# Mutating a minibinder against a phage tail assembly chaperone

The target is a phage tail assembly chaperone from Azospirillaceae, or possibly one domain of it.

Target sequence: MSGTAADEPQTADLSAHYYADYDPATGQFMAIHTRDPLSPLIEGVGVDGVGRKKVTDAQAATIWGSRLVDDDIVPKGDADLALQATAAAMDALREHRGYLLSLSDIRVLPDRWAAMTDTQRSAWALYRQALRDLPETCTTPASPIWPVPPT

Starting binder sequence: GIREYDNLEEVLKEIKKLRKKYRKDLDKYFDGDYQIRIERKEDGKYDRYKIIFEYKDPSKRKRLEKFFLSRLR

The predicted pose of the binder on its target:
Amino acid sequence: MSGTAADEPQTADLSAHYYADYDPATGQFMAIHTRDPLSPLIEGVGVDGVGRKKVTDAQAATIWGSRLVDDDIVPKGDADLALQATAAAMDALREHRGYLLSLSDIRVLPDRWAAMTDTQRSAWALYRQALRDLPETCTTPASPIWPVPPT
Amino acid sequence: GIREYDNLEEVLKEIKKLRKKYRKDLDKYFDGDYQIRIERKEDGKYDRYKIIFEYKDPSKRKRLEKFFLSRLR
Repeated sequence: MSGTAADEPQTADLSAHYYADYDPATGQFMAIHTRDPLSPLIEGVGVDGVGRKKVTDAQAATIWGSRLVDDDIVPKGDADLALQATAAAMDALREHRGYLLSLSDIRVLPDRWAAMTDTQRSAWALYRQALRDLPETCTTPASPIWPVPPT
Repeated sequence: GIREYDNLEEVLKEIKKLRKKYRKDLDKYFDGDYQIRIERKEDGKYDRYKIIFEYKDPSKRKRLEKFFLSRLR
């Protein structure tokens, strides 16, 4: 008699399941997907190199403060947050460096370049090279020492 | 599309509620292979996120977005 009650889905939310995308090398979470429970995603690392892990409602709500360690979702610690801040500062440094290089492009146009003295050309070449090298040489990306453009 | 929200838990709850409430309508217009992806927004002063609607048929992606965004609070 009551076999149908045992076969029915329990009170689980059948309207959506959550999956988190992660970087397998770092355990960093990048996105949350919502899916119909009848159309689940395949967990694990796909051909695109992105990991996918099914997560609970509570885990999804706090995912940006978490990372994946050995298939466990754990809170980020102070070291994780510091590395994240450094990476964000480096991204901002690269963006501003690109802007400064773009501003300097007019100086290397052929007519402008040819009209310079040797000293002026050397100064602009050194300035632009210092900008290109900055991401490799900077140890304080939140407070970089920007090269000064020639006059 | 992209929409910004301040409360991740509330948005996740509302999306789940809408998918459950309108399951038959969504199944009728979509084959169940659509995704709603939520990414952390990096460039704001506030803790925010983006909602990205993905579907294999680009002509239906806007309809998916309109359906959810008009019903989210």

All structures and changes in binding described here are computed predictions, and none has been measured.

Trial 1. The binder takes E to A at position 39 and R to S at position 40, both in its first strand. The glutamate only grazes the target, while the arginine rests on target W64, near the like charge of target K76. The variant is predicted to bind more weakly than the starting design, which remains the baseline. No reliable pose emerges; serine may be too small and polar to cover the tryptophan.

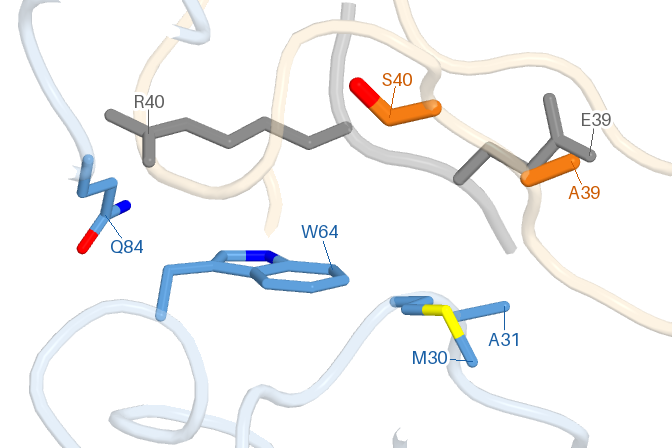
E to A at position 39 and R to S at position 40 near target M30, A31 and W64, with old side chains gray, new ones orange and target residues blue. Dashes in these pictures mark polar contacts in a single prediction; only those that persist from model to model count as bonds in the text.

Trial 2. The mutations are G to I at position 32, a loop site that just reaches target S39, and R to P at position 40, against target W64. Predicted binding is stronger, and this becomes the baseline. Isoleucine lies against target D36, L38 and S39, plausibly burying surface that glycine cannot. Proline keeps the tryptophan contact, and binder Y49 gains a hydrogen bond to that residue, though binder D33 loses its salt bridge to target R35. Neither mutation can be credited alone.

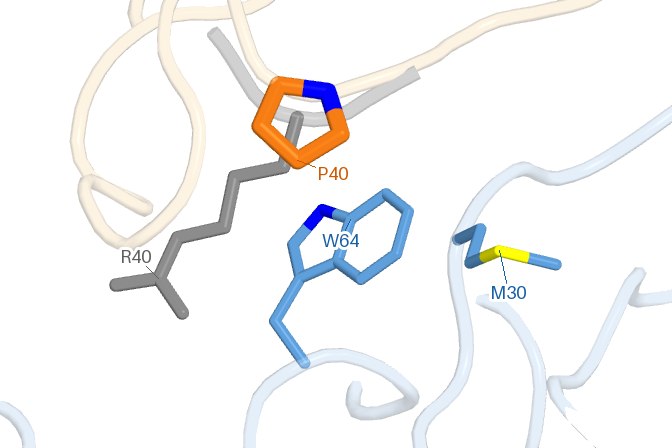
R to P at position 40 beside target M30 and W64, with the old binder laid onto the new pose.

Trial 3. L to E at position 12 accompanies Y to W at position 46. The leucine, in the first helix, touches target Y18 and A60; the loop tyrosine touches target W64 and Q84. The pair comes out far behind in the prediction, with no dependable pose. Burying a carboxylate in a nonpolar patch is a likely cost.

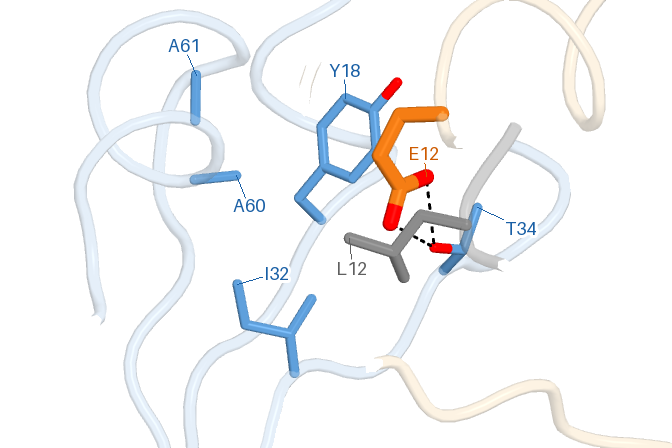
L to E at position 12 among target Y18, I32 and A60.

Trial 4. Two helix arginines change: R to N at position 19 and R to K at position 23. The first hydrogen-bonds to target T34 and leans on target R35; the second forms a salt bridge with target D36. Predicted binding is much weaker, and the binder cannot be placed with confidence. Lysine preserves charge, so lost reach or hydrogen-bond geometry at either site may be responsible.

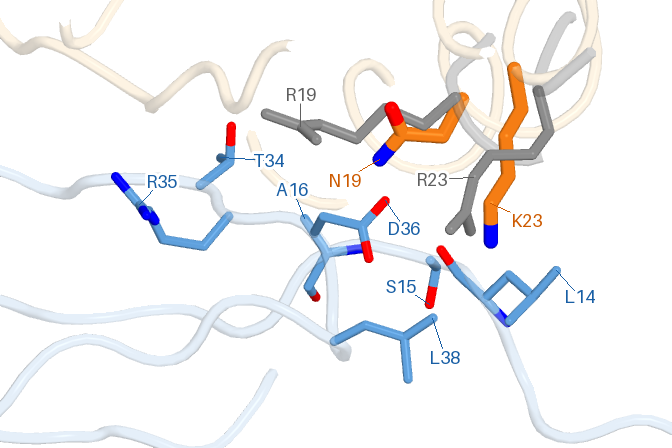
R to N at position 19 and R to K at position 23, overlaid on the earlier pose near target T34, R35 and D36.

Trial 5. The first strand takes Q to E at position 35 and E to L at position 39. The glutamine hydrogen-bonds to target H33 and R35, and the original glutamate touches target A31. These mutations are expected to hurt. Binder E35 keeps the histidine bond and gains a salt bridge to target R35, while the leucine still meets target A31, which binder R37 leaves. The contacts do not readily explain the decline.

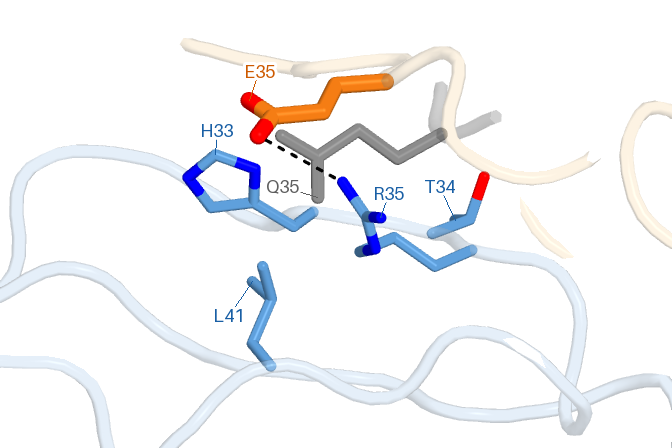
Q to E at position 35 beside target H33, R35 and L41.

Trial 6. L to I at position 8 alters a helix residue lying on target W64, and D to N at position 43 alters a loop residue with no steady contact. The variant is predicted to bind more tightly, and both mutations are carried forward. Isoleucine touches target A61 as well as W64, while asparagine only skims the target. Binder L12 shifts from target A60 to I32, and binder I15 and I36 settle against target T34, suggesting a better-seated helix.

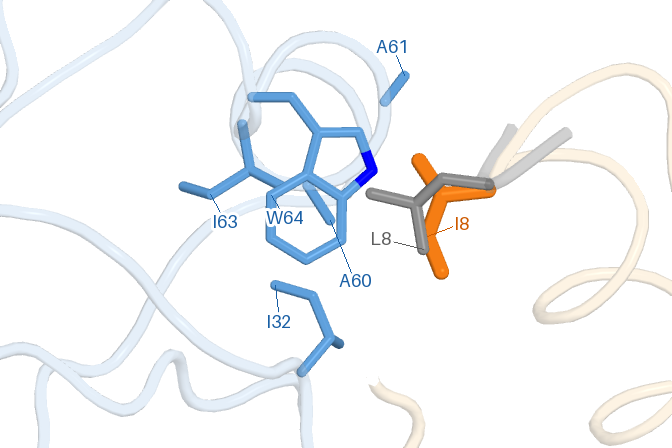
L to I at position 8 near target A61 and W64.

Trial 7. Next come Q to L at position 35 and Y to V at position 46. The glutamine hydrogen-bonds to target R35 and touches target L41; the tyrosine rests on target W64. Predicted binding is far weaker. Leucine still meets the arginine and valine the tryptophan, but the hydrogen bond is gone, which suggests that position 35 needs a polar group.

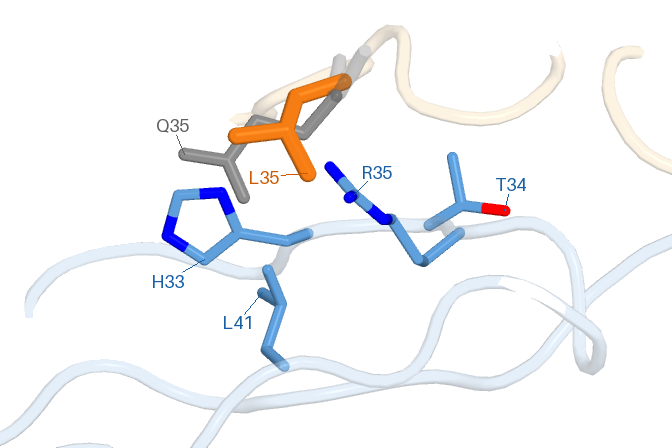
Q to L at position 35 beside target H33, R35 and L41.

Trial 8. This trial combines L to A at position 12, R to H at position 23 and Y to E at position 34. The leucine sits against target Y18 and I32, the arginine pairs with target D36, and the tyrosine brushes target R35. The variant is predicted to bind much more weakly and has no trustworthy pose. It probably sacrifices both nonpolar packing and a salt bridge.

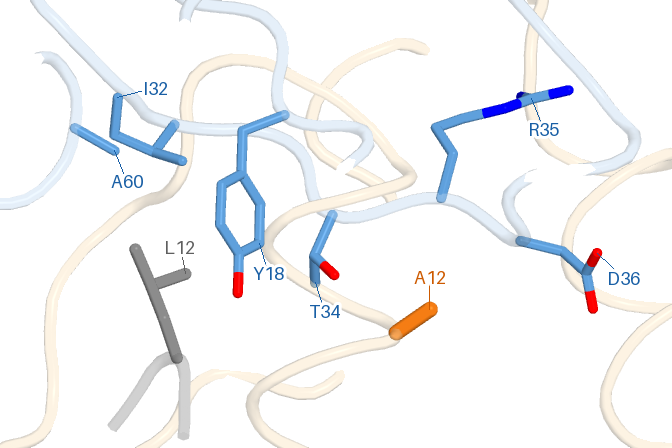
L to A at position 12, overlaid on the earlier pose near target Y18, I32 and A60.

Trial 9. P to R at position 40 is paired with E to R at position 54, in the second strand. The proline contacts target W64, and the glutamate hardly reaches target H33. The design comes out far behind in the prediction, its placement uncertain. Added positive charge near target K76 or R35 could be unfavorable, but no contacts confirm this.

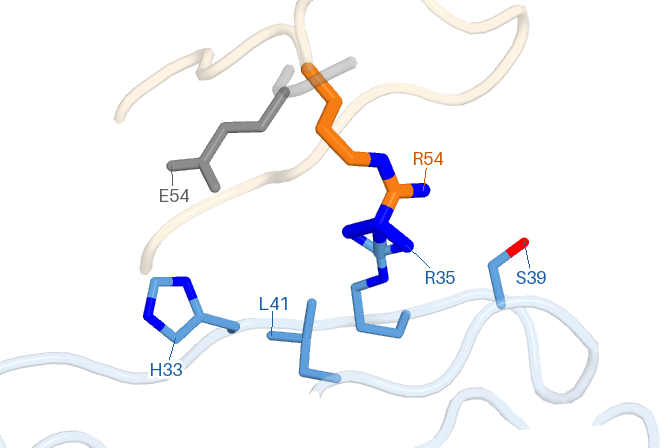
E to R at position 54 near target H33, R35 and L41.

Trial 10. The mutations are I to K at position 8 and I to M at position 36. The first isoleucine covers target A61 and W64; the second lies against target T34 and shares a backbone hydrogen bond with it. Together they are expected to hurt greatly, and no convincing pose results. Lysine brings charge to a nonpolar surface, and methionine may support the strand less well than a β-branched residue.

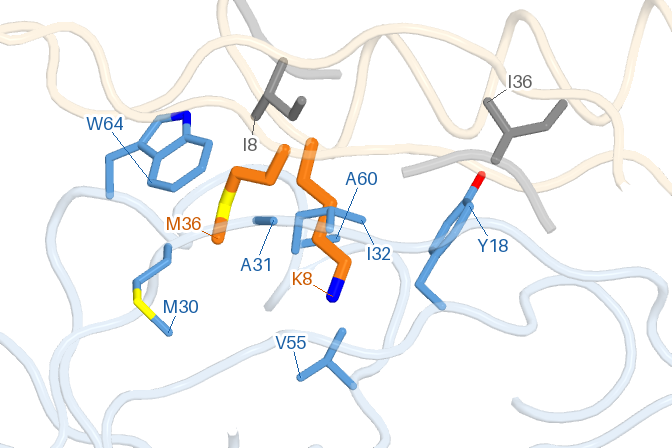
I to K at position 8 and I to M at position 36, overlaid on the earlier pose near target Y18, I32 and W64.

Trial 11. D to E at position 33 joins Q to E at position 35. Both old residues hydrogen-bond to target R35, the aspartate through a backbone bond. Predicted binding is much weaker. Binder E35 again forms a salt bridge with that arginine, but binder E33 scarcely touches the target, binder L12 and I15 lose contacts, and binder D27 approaches the like charge of target D36. The new ion pair apparently cannot offset these changes.

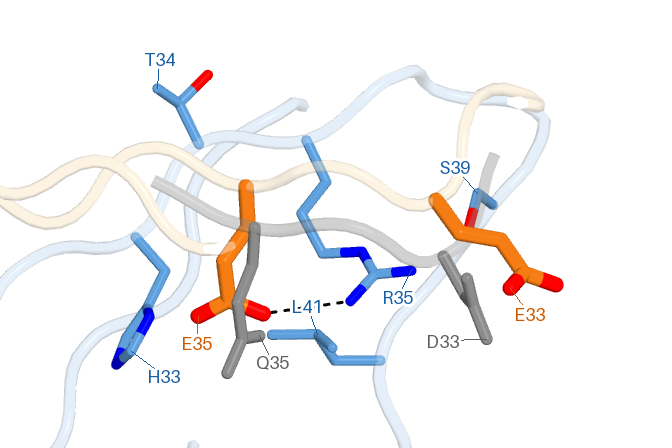
D to E at position 33 and Q to E at position 35 near target H33, R35 and S39.

Trial 12. The binder takes E to F at position 9, R to Y at position 23 and R to Q at position 37. The old residues respectively touch target A61, pair with target D36, and lie across target A31 and H33. The variant comes out far behind in the prediction. Without a reliable pose the cause is unclear, though removing the charge opposite target D36 is a candidate.

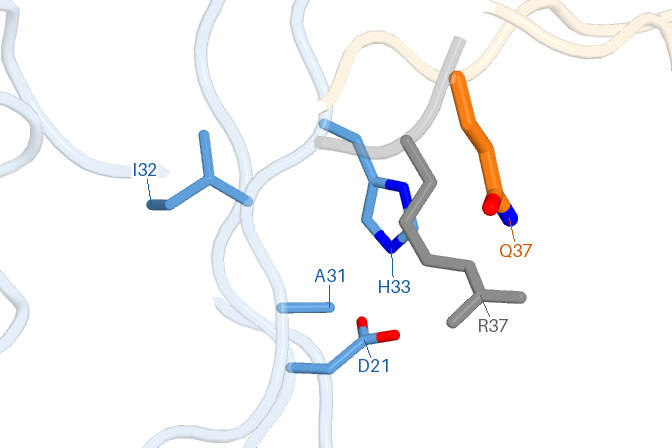
R to Q at position 37 near target D21, A31 and H33.

Trial 13. I to L at position 8 and I to G at position 32 restore starting residues, alongside P to K at position 40. In the baseline, positions 8 and 40 meet target W64, and position 32 covers target D36, L38 and S39. Predicted binding is far weaker. Leucine and lysine retain the tryptophan contacts, but glycine leaves the target loop nearly bare, and binder R19 and D33 lose hydrogen bonds. This fits a role for bulk at position 32 without isolating it.

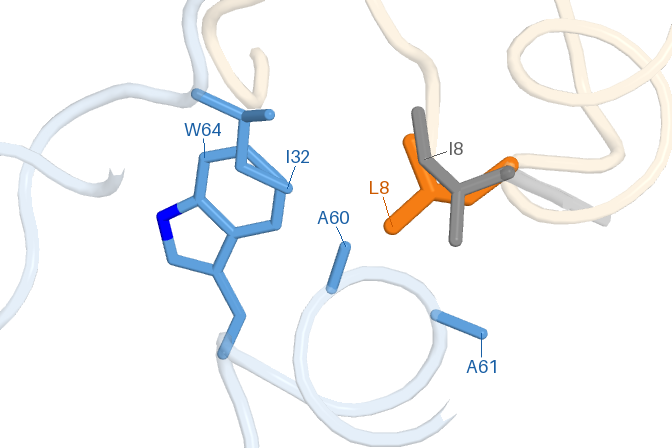
I to L at position 8 near target A61 and W64.

Trial 14. L to F at position 12 comes with Y to L at position 46. The old leucine contacts target Y18 and I32, and the tyrosine contacts target W64. The variant is predicted to bind far more weakly, with no settled pose. Phenylalanine is nonpolar too, so the site may select for size and shape as well.

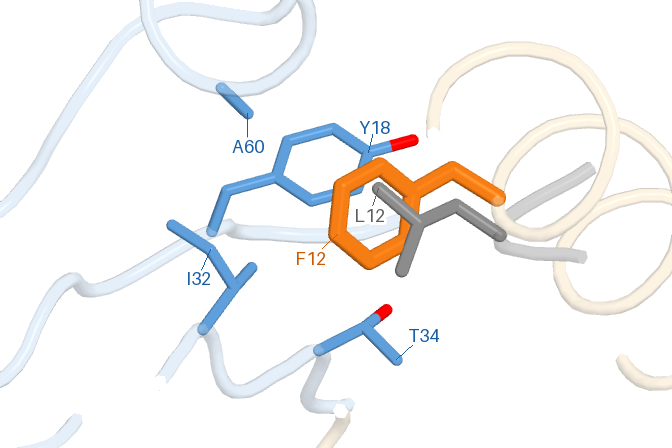
L to F at position 12 among target Y18, I32 and A60.

Trial 15. The mutations are L to Q at position 12, facing target Y18 and I32, and I to V at position 36, paired with target T34. They are expected to hurt substantially, and the pose is unresolved. Glutamine puts a polar amide where leucine packed, and the shorter valine may give up contact with the threonine.

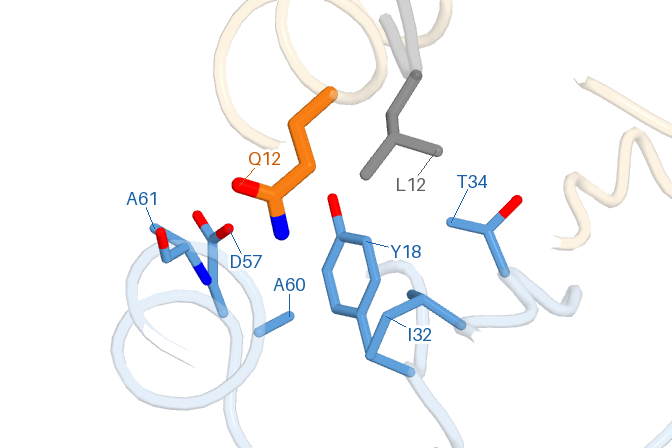
L to Q at position 12 among target Y18, I32 and A60.

Trial 16. This trial makes R to Q at position 19, Q to N at position 35 and P to R at position 40. The old arginine hydrogen-bonds to target T34 and R35, the old glutamine bonds to target R35, and the proline touches target W64. The variant comes out ahead in the prediction and becomes the baseline. Binder Q19 keeps the threonine bond, binder N35 bonds to both target H33 and R35, and binder L12 gains a backbone bond to target Y18. The shorter amide may fit better, though the credit cannot be divided. Binder R40 rests on the tryptophan despite nearby target K76, hinting that position 54 was the greater problem in trial 9.

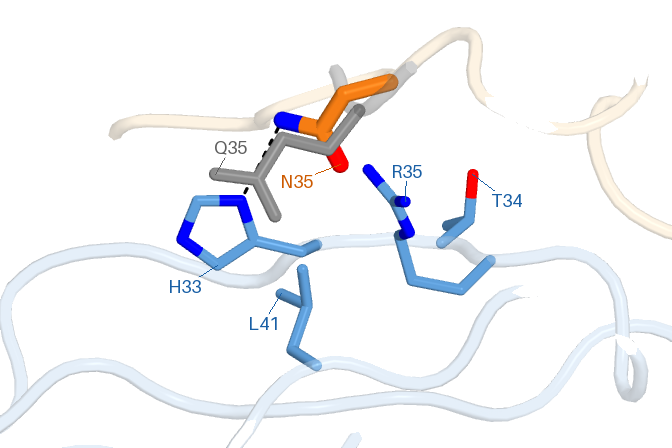
Q to N at position 35 beside target H33 and R35.

Trial 17. K to Y at position 16 is combined with D to K at position 33 and I to Y at position 36. The old lysine lies along target S15, A16 and Y18 and pairs with target D57. The aspartate engages target R35 and S39, and the isoleucine's backbone bonds to target T34. Predicted binding is much weaker, with no credible pose. The mutations probably break the salt bridges and set a positive charge beside target R35.

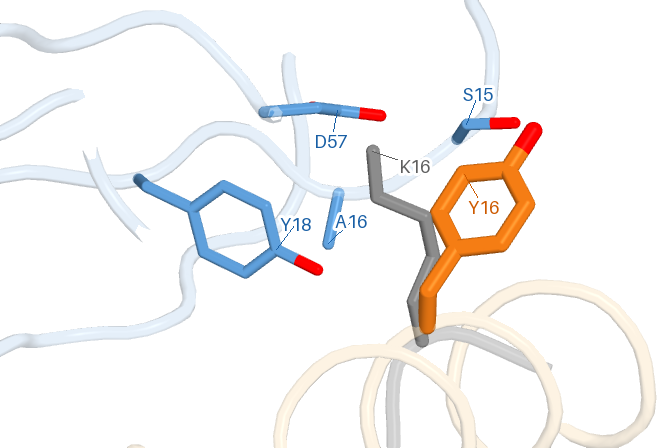
K to Y at position 16, overlaid on the earlier pose near target S15, A16, Y18 and D57.

Trial 18. The binder takes D to N at position 33, R to K at position 37 and E to Q at position 39. The aspartate bonds to target R35 and S39, the arginine covers target A31 and H33, and the glutamate makes only glancing contact. The design comes out behind in the prediction. Lysine keeps the same partners and glutamine reaches target A31, but asparagine retains only the serine bond. The missing salt bridge is the likeliest cause.

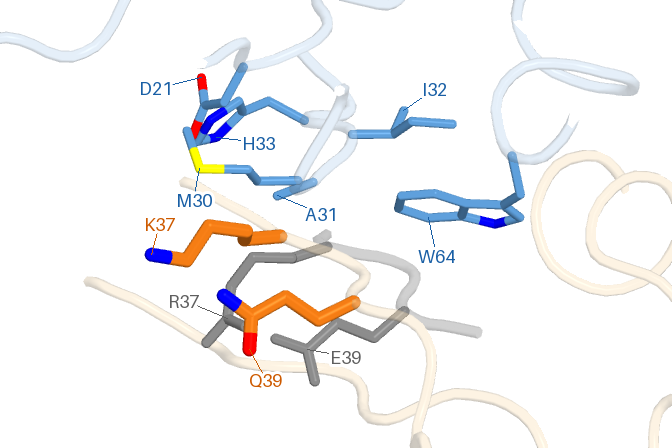
R to K at position 37 and E to Q at position 39 near target A31, H33 and W64.

Trial 19. L to R at position 12 accompanies R to L at position 23. The old leucine nestles among target Y18, I32 and A60; the old arginine touches target L14 and pairs with target D36. The variant is predicted to bind much more weakly. Binder R12 finds a salt bridge with target D57, but binder L23 hardly meets the target, and binder I8 and K16 lose packing contacts. The helix seems to be partly unseated.

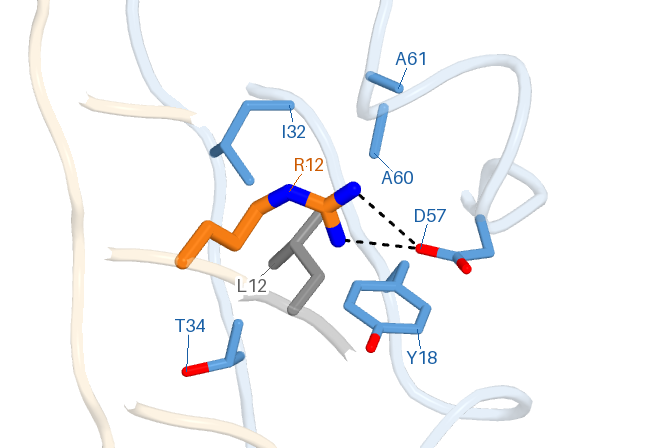
L to R at position 12 among target Y18, I32, D57 and A60.

The best design is that of trial 16, predicted to bind far more tightly than the start. It differs from the starting binder in carrying I8, Q19, I32, N35 and N43, with position 40 back at arginine.

Final binder sequence: GIREYDNIEEVLKEIKKLQKKYRKDLDKYFDIDYNIRIERKENGKYDRYKIIFEYKDPSKRKRLEKFFLSRLR

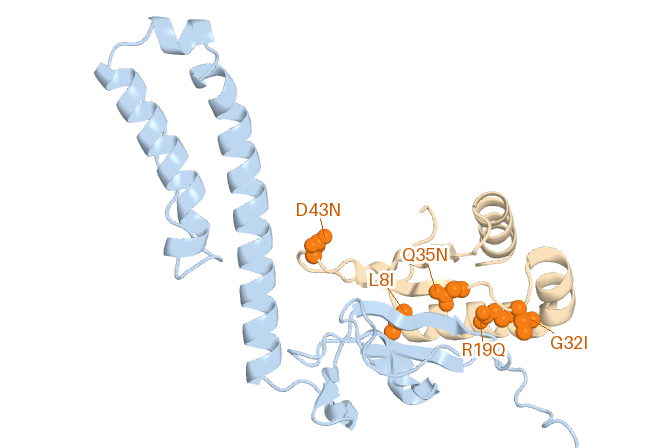
The final complex, with the target pale blue, the binder pale orange and side chains that differ from the start as orange spheres.

The predictions favor a binder that pairs a strand with the target's and lays a helix alongside, although side-chain preferences are inferred from mutations made in groups. On the helix, they favor isoleucine at position 8 against target W64 and leucine at position 12 among target Y18, I32 and A60. Every variant with a smaller, aromatic, polar or charged residue at position 12 falls far behind. Binder K16 and R23 supply positive charges for target D57 and D36, and glutamine suffices at position 19 to bond with target T34.

In the loop, the predictions favor nonpolar bulk at position 32 and aspartate at position 33, facing target R35. In the strand, binder I36 and I38 pair their backbones with target T34 and I32, position 35 suits a neutral amide between target H33 and R35, and binder R37 covers target A31 and H33. Position 40 accepts arginine or proline against target W64. The changes to avoid are charge at positions 8 and 12, replacement of binder I36, glutamate or leucine at position 35, and trading existing packing or salt bridges for a new ion pair.